# Changing a nanobody against a Treponema DUF261 protein

The target was a DUF261 domain-containing protein from Treponema, possibly a single domain of it.

Target sequence: MSKQDTIPKESRQRIMKNLGEYGCYFLSLVHMAERITGKRIDAVEVFVRVLEKKWVDEEATLLDPASVLGYMTGLNFTVRKDSEQYLPRQNEYEILQFVNGSYTHFVVGDGKGYVSYDPLGNSRTVAQGKCMGKRIFTQM

Starting nanobody, numbered sequentially along the chain: DVQLVESGGGLVQPGGSLRLSCAASESSFSNYFYAWYRQGPGEQRELVAVILPEGNAAYADSVKGRFTISRDNAKNMVYLLMSNLRPEDTAVYYCNRVLSKPWGQGTQVTVSS

Folding the sequences together gives this model.
Amino acid sequence: MSKQDTIPKESRQRIMKNLGEYGCYFLSLVHMAERITGKRIDAVEVFVRVLEKKWVDEEATLLDPASVLGYMTGLNFTVRKDSEQYLPRQNEYEILQFVNGSYTHFVVGDGKGYVSYDPLGNSRTVAQGKCMGKRIFTQM
Amino acid sequence: DVQLVESGGGLVQPGGSLRLSCAASESSFSNYFYAWYRQGPGEQRELVAVILPEGNAAYADSVKGRFTISRDNAKNMVYLLMSNLRPEDTAVYYCNRVLSKPWGQGTQVTVSS
């Protein structure tokens, strides 16, 4: 099932400009949280909270993605890296890491081996690259 | 490149007001988030307010309703209007592009009777 992107294009561009490659990770988490809660989420307001809580470092690395997802959903998560072949269980959600040369891009998976949401739409990194691993979020 | 330059600090009585200014010297000012931070004696630097390129703003709970951040994209300026100041607002105030490492000298705000 394909979901319409609910995050405004201008907000996505601002987030990507300020976070670089981790902007797509962050935007993927916002989309995932919208799917979990069934509610629209203001990505810019969440980003301000991430800055306030220091869940991102000076190099714009997303240090605590589980807390970011927890804040948006009101639930508790842990996160781990796993292979691209791992299929998430009922209480798990996946972020896919694609690589194409030196480019890295994070997207939401559908749990069945396909991309369900790409913050950039039809990115070249997904189209021409390879999924090299996953971030698995486990609801506690 | 010329860094951010903060100004407008000073000594003010409780309940008073001050307006801080930040001059930024960079070619892409209008595309970035800017923020004011503050650091009190012996404390870590904390976020006070952030302003988006389109002018939307957010505030730390401790200053919400009393401080207003604004920007002028034509002049590459960021401002912080501080009202109803309290002694606990005493700090060096810094302006910076969000997630940027170079810090200016800051501007001292002292709220004392």

All structures and binding effects described here came from computational prediction, not laboratory measurement.

## 1. Asparagine 31 to isoleucine

Asn31, in the binder's CDR1 loop, grazed target Arg14 and Lys17. The variant's predicted affinity roughly matched that of the reference, the best design so far and here the starting nanobody. Ile31 packed against Lys17, but binder Asp61 also neared the like-charged target Glu52, perhaps offsetting any gain. The change was not kept.

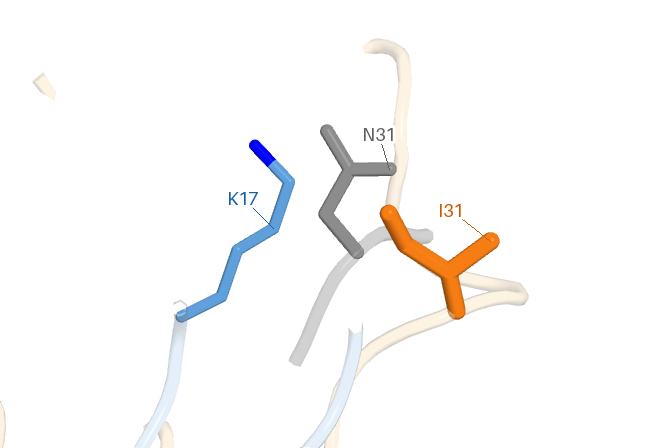
Asparagine 31 to isoleucine beside target Lys17, with the old side chain gray, the new one orange and target residues blue. In every panel, a dashed line is a polar contact in that particular model; some don't hold up in repeat predictions, and the text doesn't count them.

## 2. Leucine 52 to tryptophan

Binder Leu52, in CDR2, rested against target Val44. Computed against the reference, the change was negative for binding and was dropped. No reliable pose emerged, possibly because the large indole ring lacked room against the target helix.

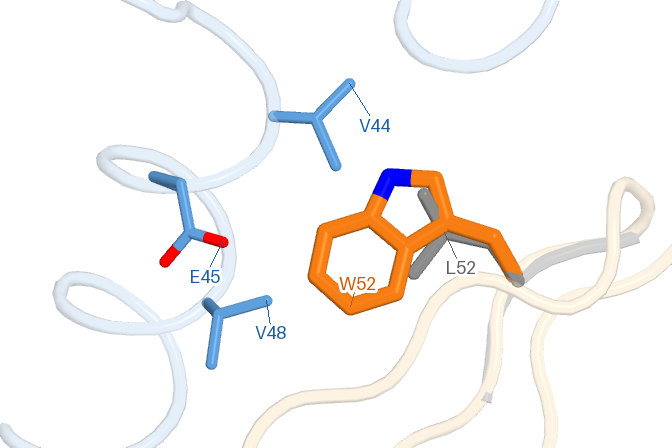
Leucine 52 to tryptophan, overlaid on the reference pose, with target Val44, Glu45 and Val48.

## 3. Alanine 58 to glutamine

Binder Ala58, also in CDR2, touched target Val48. With glutamine, the modelled complex seemed more loosely bound, so alanine stayed. The binder could not be placed confidently; a longer, polar side chain may have suited this close hydrophobic contact poorly.

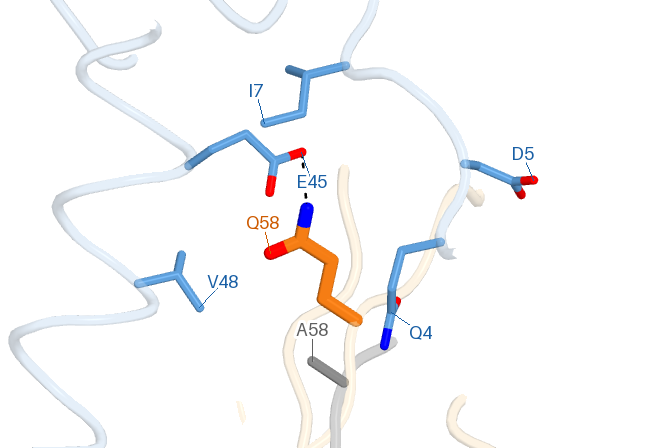
Alanine 58 to glutamine, with target Gln4, Asp5, Ile7, Glu45 and Val48.

## 4. Valine 98 to isoleucine

Binder Val98, in CDR3, lay against target Leu51. Predicted affinity stayed about level with the reference, which was retained. Ile98 packed on target Phe47 instead, and binder Phe33 gained a backbone hydrogen bond to target Asn18. Trading one hydrophobic partner for another apparently made little difference.

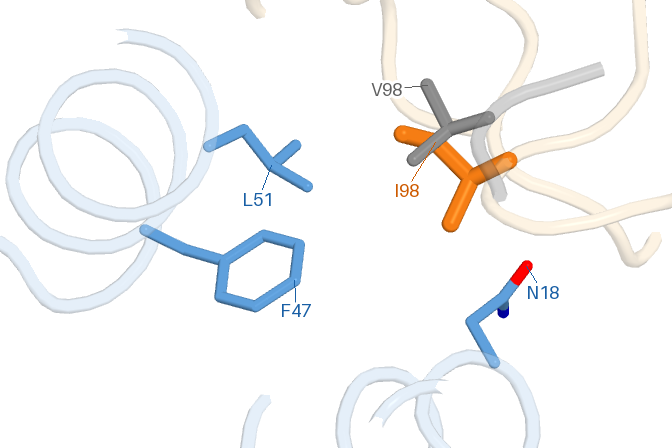
Valine 98 to isoleucine, with target Asn18, Phe47 and Leu51.

## 5. Valine 98 to lysine and lysine 101 to arginine

In CDR3, Val98 contacted target Leu51, while Lys101 formed a salt bridge with target Glu58. The pair was computed to be unfavorable for binding and was discarded. The pose was uncertain. Placing a charge beside Leu51 seemed a likelier problem than the charge-preserving arginine, but neither change was tested alone.

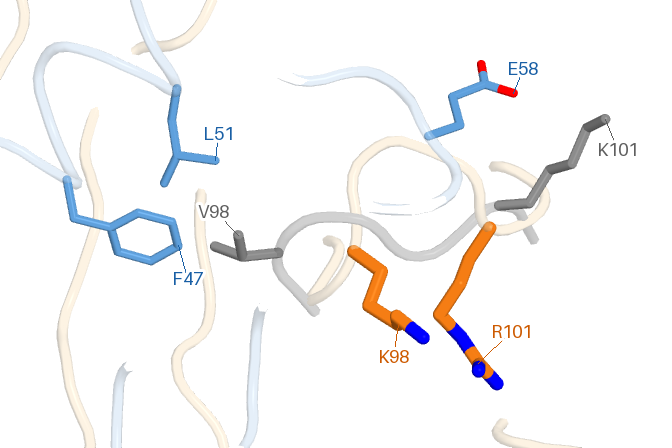
Valine 98 to lysine and lysine 101 to arginine, overlaid on the reference pose, with target Phe47, Leu51 and Glu58.

## 6. Leucine 52 to phenylalanine

This variant again replaced the CDR2 leucine that sat on target Val44. With phenylalanine, the complex was predicted to be less tightly bound, and the reference stood. As with tryptophan, no dependable pose was found, suggesting too little space for an aromatic ring.

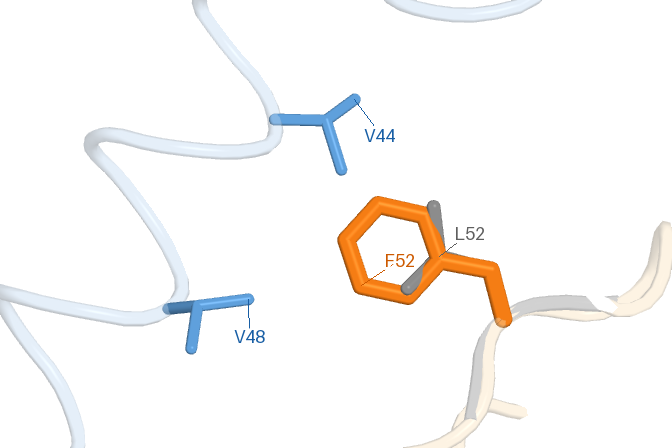
Leucine 52 to phenylalanine, overlaid on the reference pose, with target Val44 and Val48.

## 7. Leucine 99 to phenylalanine

Binder Leu99, in CDR3, packed against target Leu51 and Ala60. Predicted affinity increased, and this variant became the reference. Phe99 kept those partners and also reached target Asn18, Leu19, Phe47 and Val56. The ring probably filled a largely hydrophobic hollow that leucine had only partly occupied.

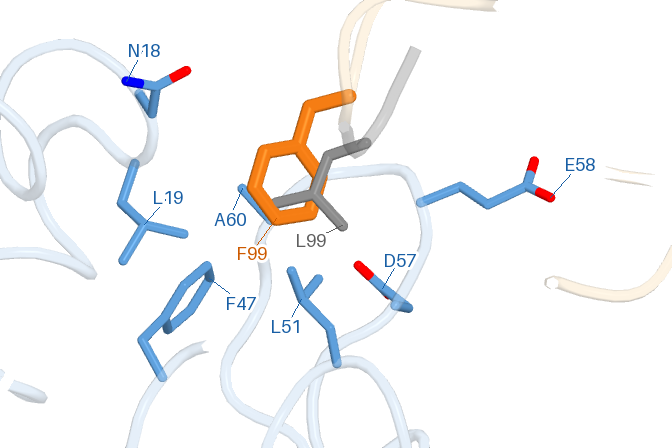
Leucine 99 to phenylalanine, with target Asn18, Leu19, Phe47, Leu51, Asp57, Glu58 and Ala60.

## 8. Phenylalanine 33 to valine and glutamate 54 to arginine

In the new reference, CDR1's Phe33 touched target Arg14, Ile15, Asn18 and Phe47, and its backbone hydrogen-bonded to Asn18. CDR2's Glu54 formed a salt bridge with Arg14. The computed effect on binding was negative, and both changes were dropped. No trustworthy pose remained. Lost ring packing, repulsion between the arginines, or both could have been responsible.

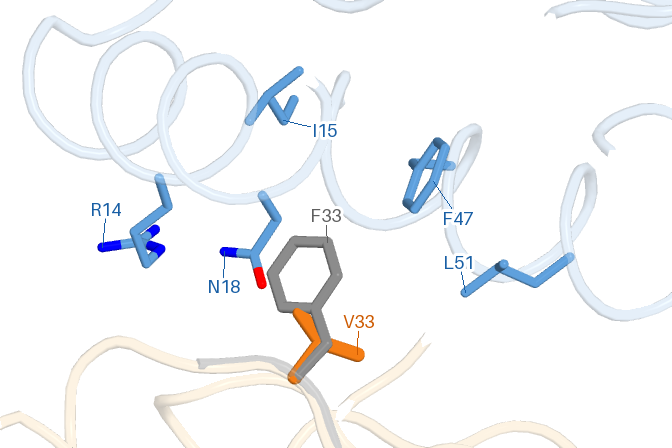
Phenylalanine 33 to valine, overlaid on the reference pose, with target Arg14, Ile15, Asn18, Phe47 and Leu51.

## 9. Tyrosine 32 to glutamine

Binder Tyr32, in CDR1, leaned on target Lys17. With glutamine, the modelled complex seemed about as tightly bound, and the reference was unchanged. Gln32 only brushed Lys17 and Asn18, while binder Asp61 again approached target Glu52. The tyrosine's packing apparently contributed little.

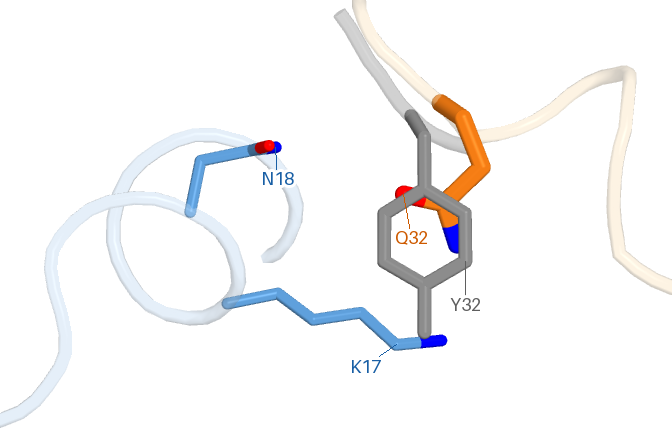
Tyrosine 32 to glutamine, with target Lys17 and Asn18.

## 10. Glutamate 54 to leucine

Binder Glu54, in CDR2, paired with the positive charge of target Arg14. Predicted affinity fell far below the reference, so glutamate stayed. The variant had no confident placement. Leucine cannot form a salt bridge, and because this change came alone, it suggested that the charge pair was an important anchor.

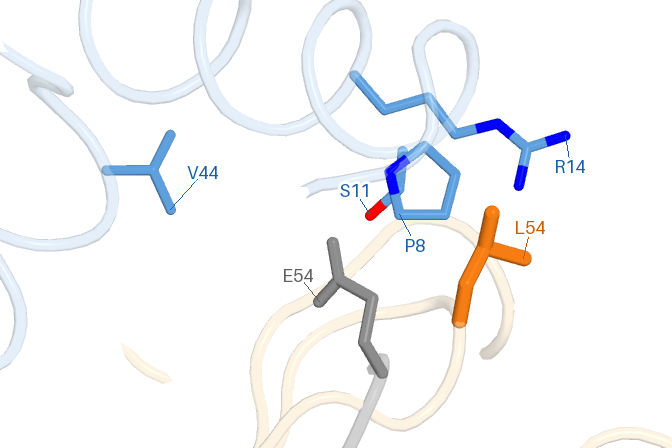
Glutamate 54 to leucine, with target Pro8, Ser11, Arg14 and Val44.

## 11. Asparagine 31 to lysine and glutamate 54 to asparagine

Binder Asn31 now packed on target Lys17 and made a backbone hydrogen bond to Asn18, while binder Glu54 bridged to Arg14. Together, the changes were computed to weaken binding and were not kept. The pose was again unreliable. Neutral asparagine gave up the charge pair, and Lys31 may have repelled the target's basic residues, though their effects could not be separated.

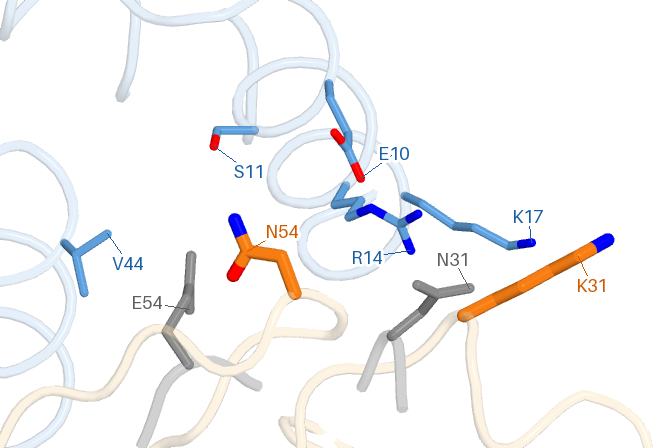
Asparagine 31 to lysine and glutamate 54 to asparagine, with target Glu10, Ser11, Arg14, Lys17 and Val44.

## 12. Alanine 58 to glycine and tyrosine 59 to glycine

In CDR2, Ala58 rested on target Val48, and Tyr59 just reached target Glu52. With both glycines, the modelled complex seemed more tightly bound and became the reference. Gly58 only skimmed Val48 and Glu52, but Gly59 made a backbone hydrogen bond to Glu52, and binder Asn56 packed on target Val44. Removing the side chains may have let the backbone settle closer, although neither glycine could be credited alone.

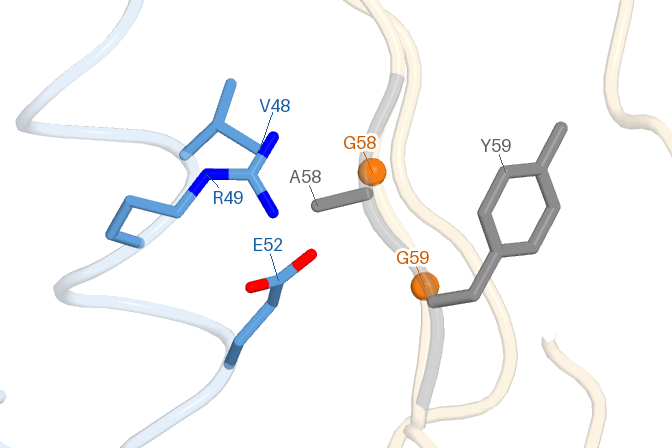
Alanine 58 to glycine and tyrosine 59 to glycine, with target Val48, Arg49 and Glu52.

## 13. Phenylalanine 33 to tryptophan

Binder Phe33 sat among target Arg14, Ile15, Asn18 and Phe47. Predicted affinity decreased relative to the reference, and phenylalanine was retained. Trp33 kept the backbone hydrogen bond to Asn18 and most of the packing, exchanging Arg14 for Leu51. These similar contacts did not explain the loss; the larger ring may simply have fitted less well.

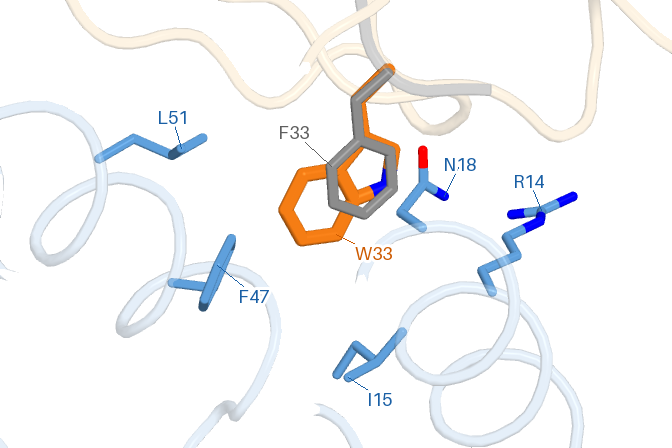
Phenylalanine 33 to tryptophan, with target Arg14, Ile15, Asn18, Phe47 and Leu51.

## 14. Leucine 52 to glycine

Binder Leu52 by now contacted both Val44 and Val48 of the target. The change was computed to be strongly positive for binding, giving a new reference.

Gly52 itself hardly touched Val48, but its neighbors moved in. Binder Phe33 left Arg14 and reached both valines, while binder Pro53 met Val44 as Asn56 lost it. Leucine had probably been holding the surfaces apart, which would also explain the results with bulkier rings here.

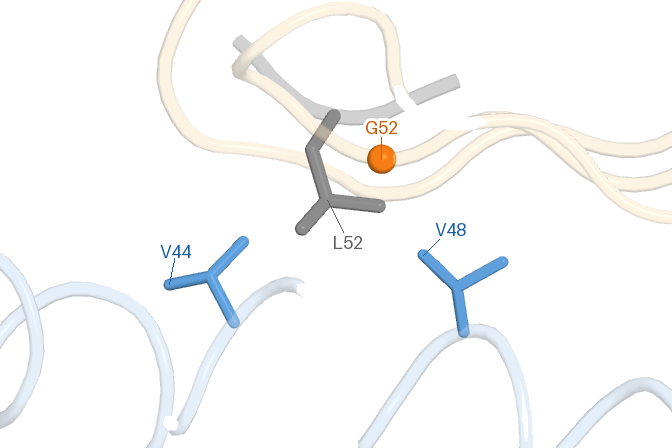
Leucine 52 to glycine, with target Val44 and Val48.

## 15. Phenylalanine 33 to leucine

Binder Phe33 now spanned target Ile15, Asn18, Val44, Phe47, Val48 and Leu51. With leucine, the modelled complex seemed much more loosely bound, and the change was dropped.

Leu33 kept the backbone hydrogen bond but packed only on Asn18 and Phe47. Binder Asn31 lost its backbone bond to Asn18, and Pro53 left Val44. New packing by binder Leu47 and Val50, and relief of a like-charge approach between binder Glu54 and target Asp42, evidently did not compensate. Leucine was probably too small to cover the patch.

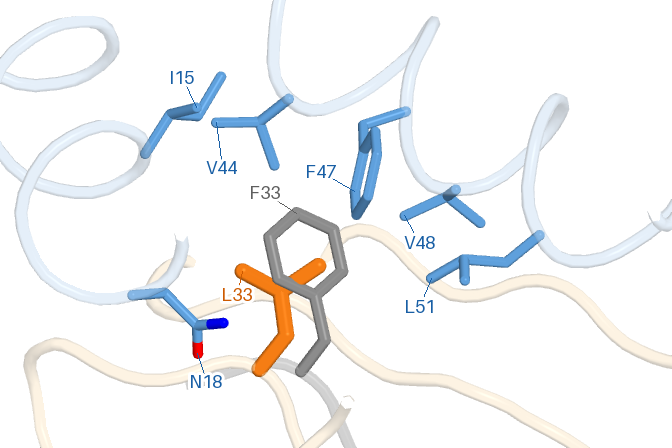
Phenylalanine 33 to leucine, with target Ile15, Asn18, Val44, Phe47, Val48 and Leu51.

## 16. Phenylalanine 33 to methionine and glycine 52 to alanine

Binder Phe33 covered that same broad patch, while Gly52 grazed target Val48. Predicted affinity dropped sharply, and neither change was kept. Met33 packed only on Phe47, and Ala52 just touched Val44. Binder Asn31 lost its contacts with Arg14, and Asn56 replaced Pro53 on Val44. Losing the ring, restoring bulk at position 52, or both may have undone the close fit.

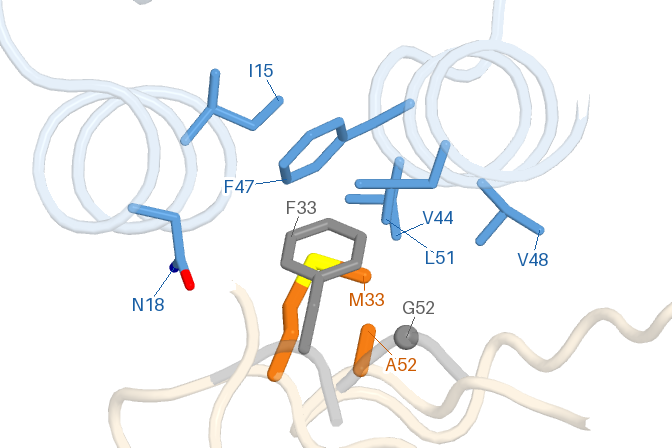
Phenylalanine 33 to methionine and glycine 52 to alanine, with target Ile15, Asn18, Val44, Phe47, Val48 and Leu51.

## What the predictions favored

The best design was variant 14, carrying leucine 52, alanine 58 and tyrosine 59 to glycine, and leucine 99 to phenylalanine. It had a confidently modelled interface and was predicted to bind far better than the starting nanobody.

Final sequence: DVQLVESGGGLVQPGGSLRLSCAASESSFSNYFYAWYRQGPGEQRELVAVIGPEGNAGGADSVKGRFTISRDNAKNMVYLLMSNLRPEDTAVYYCNRVFSKPWGQGTQVTVSS

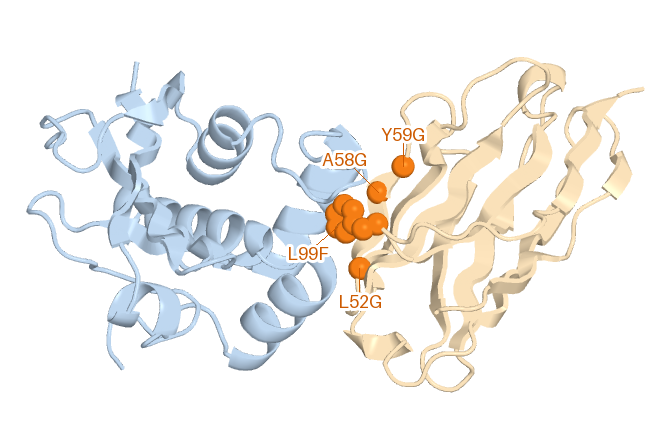
The final complex, with the target pale blue, the binder pale orange and side chains that differ from the start as orange spheres.

The predictions favored phenylalanines at binder positions 33 and 99, covering the hydrophobic surface around target Phe47 and Leu51, and glutamate at 54 facing target Arg14. They also favored minimal bulk against the target helix bearing Val44, Val48 and Glu52, with glycine at 52 and the glycine pair at 58 and 59.

Binder Lys64 and Lys101 formed further salt bridges, to target Glu52 and Glu59 respectively, though their contributions were not isolated. Position 98 accepted valine or isoleucine, and positions 31 and 32 each tolerated a substitution without predicted gain. The changes to avoid, on these predictions, were aromatic rings at 52, glutamine at 58, replacing Phe33 with a larger or smaller side chain, and removing the negative charge at 54.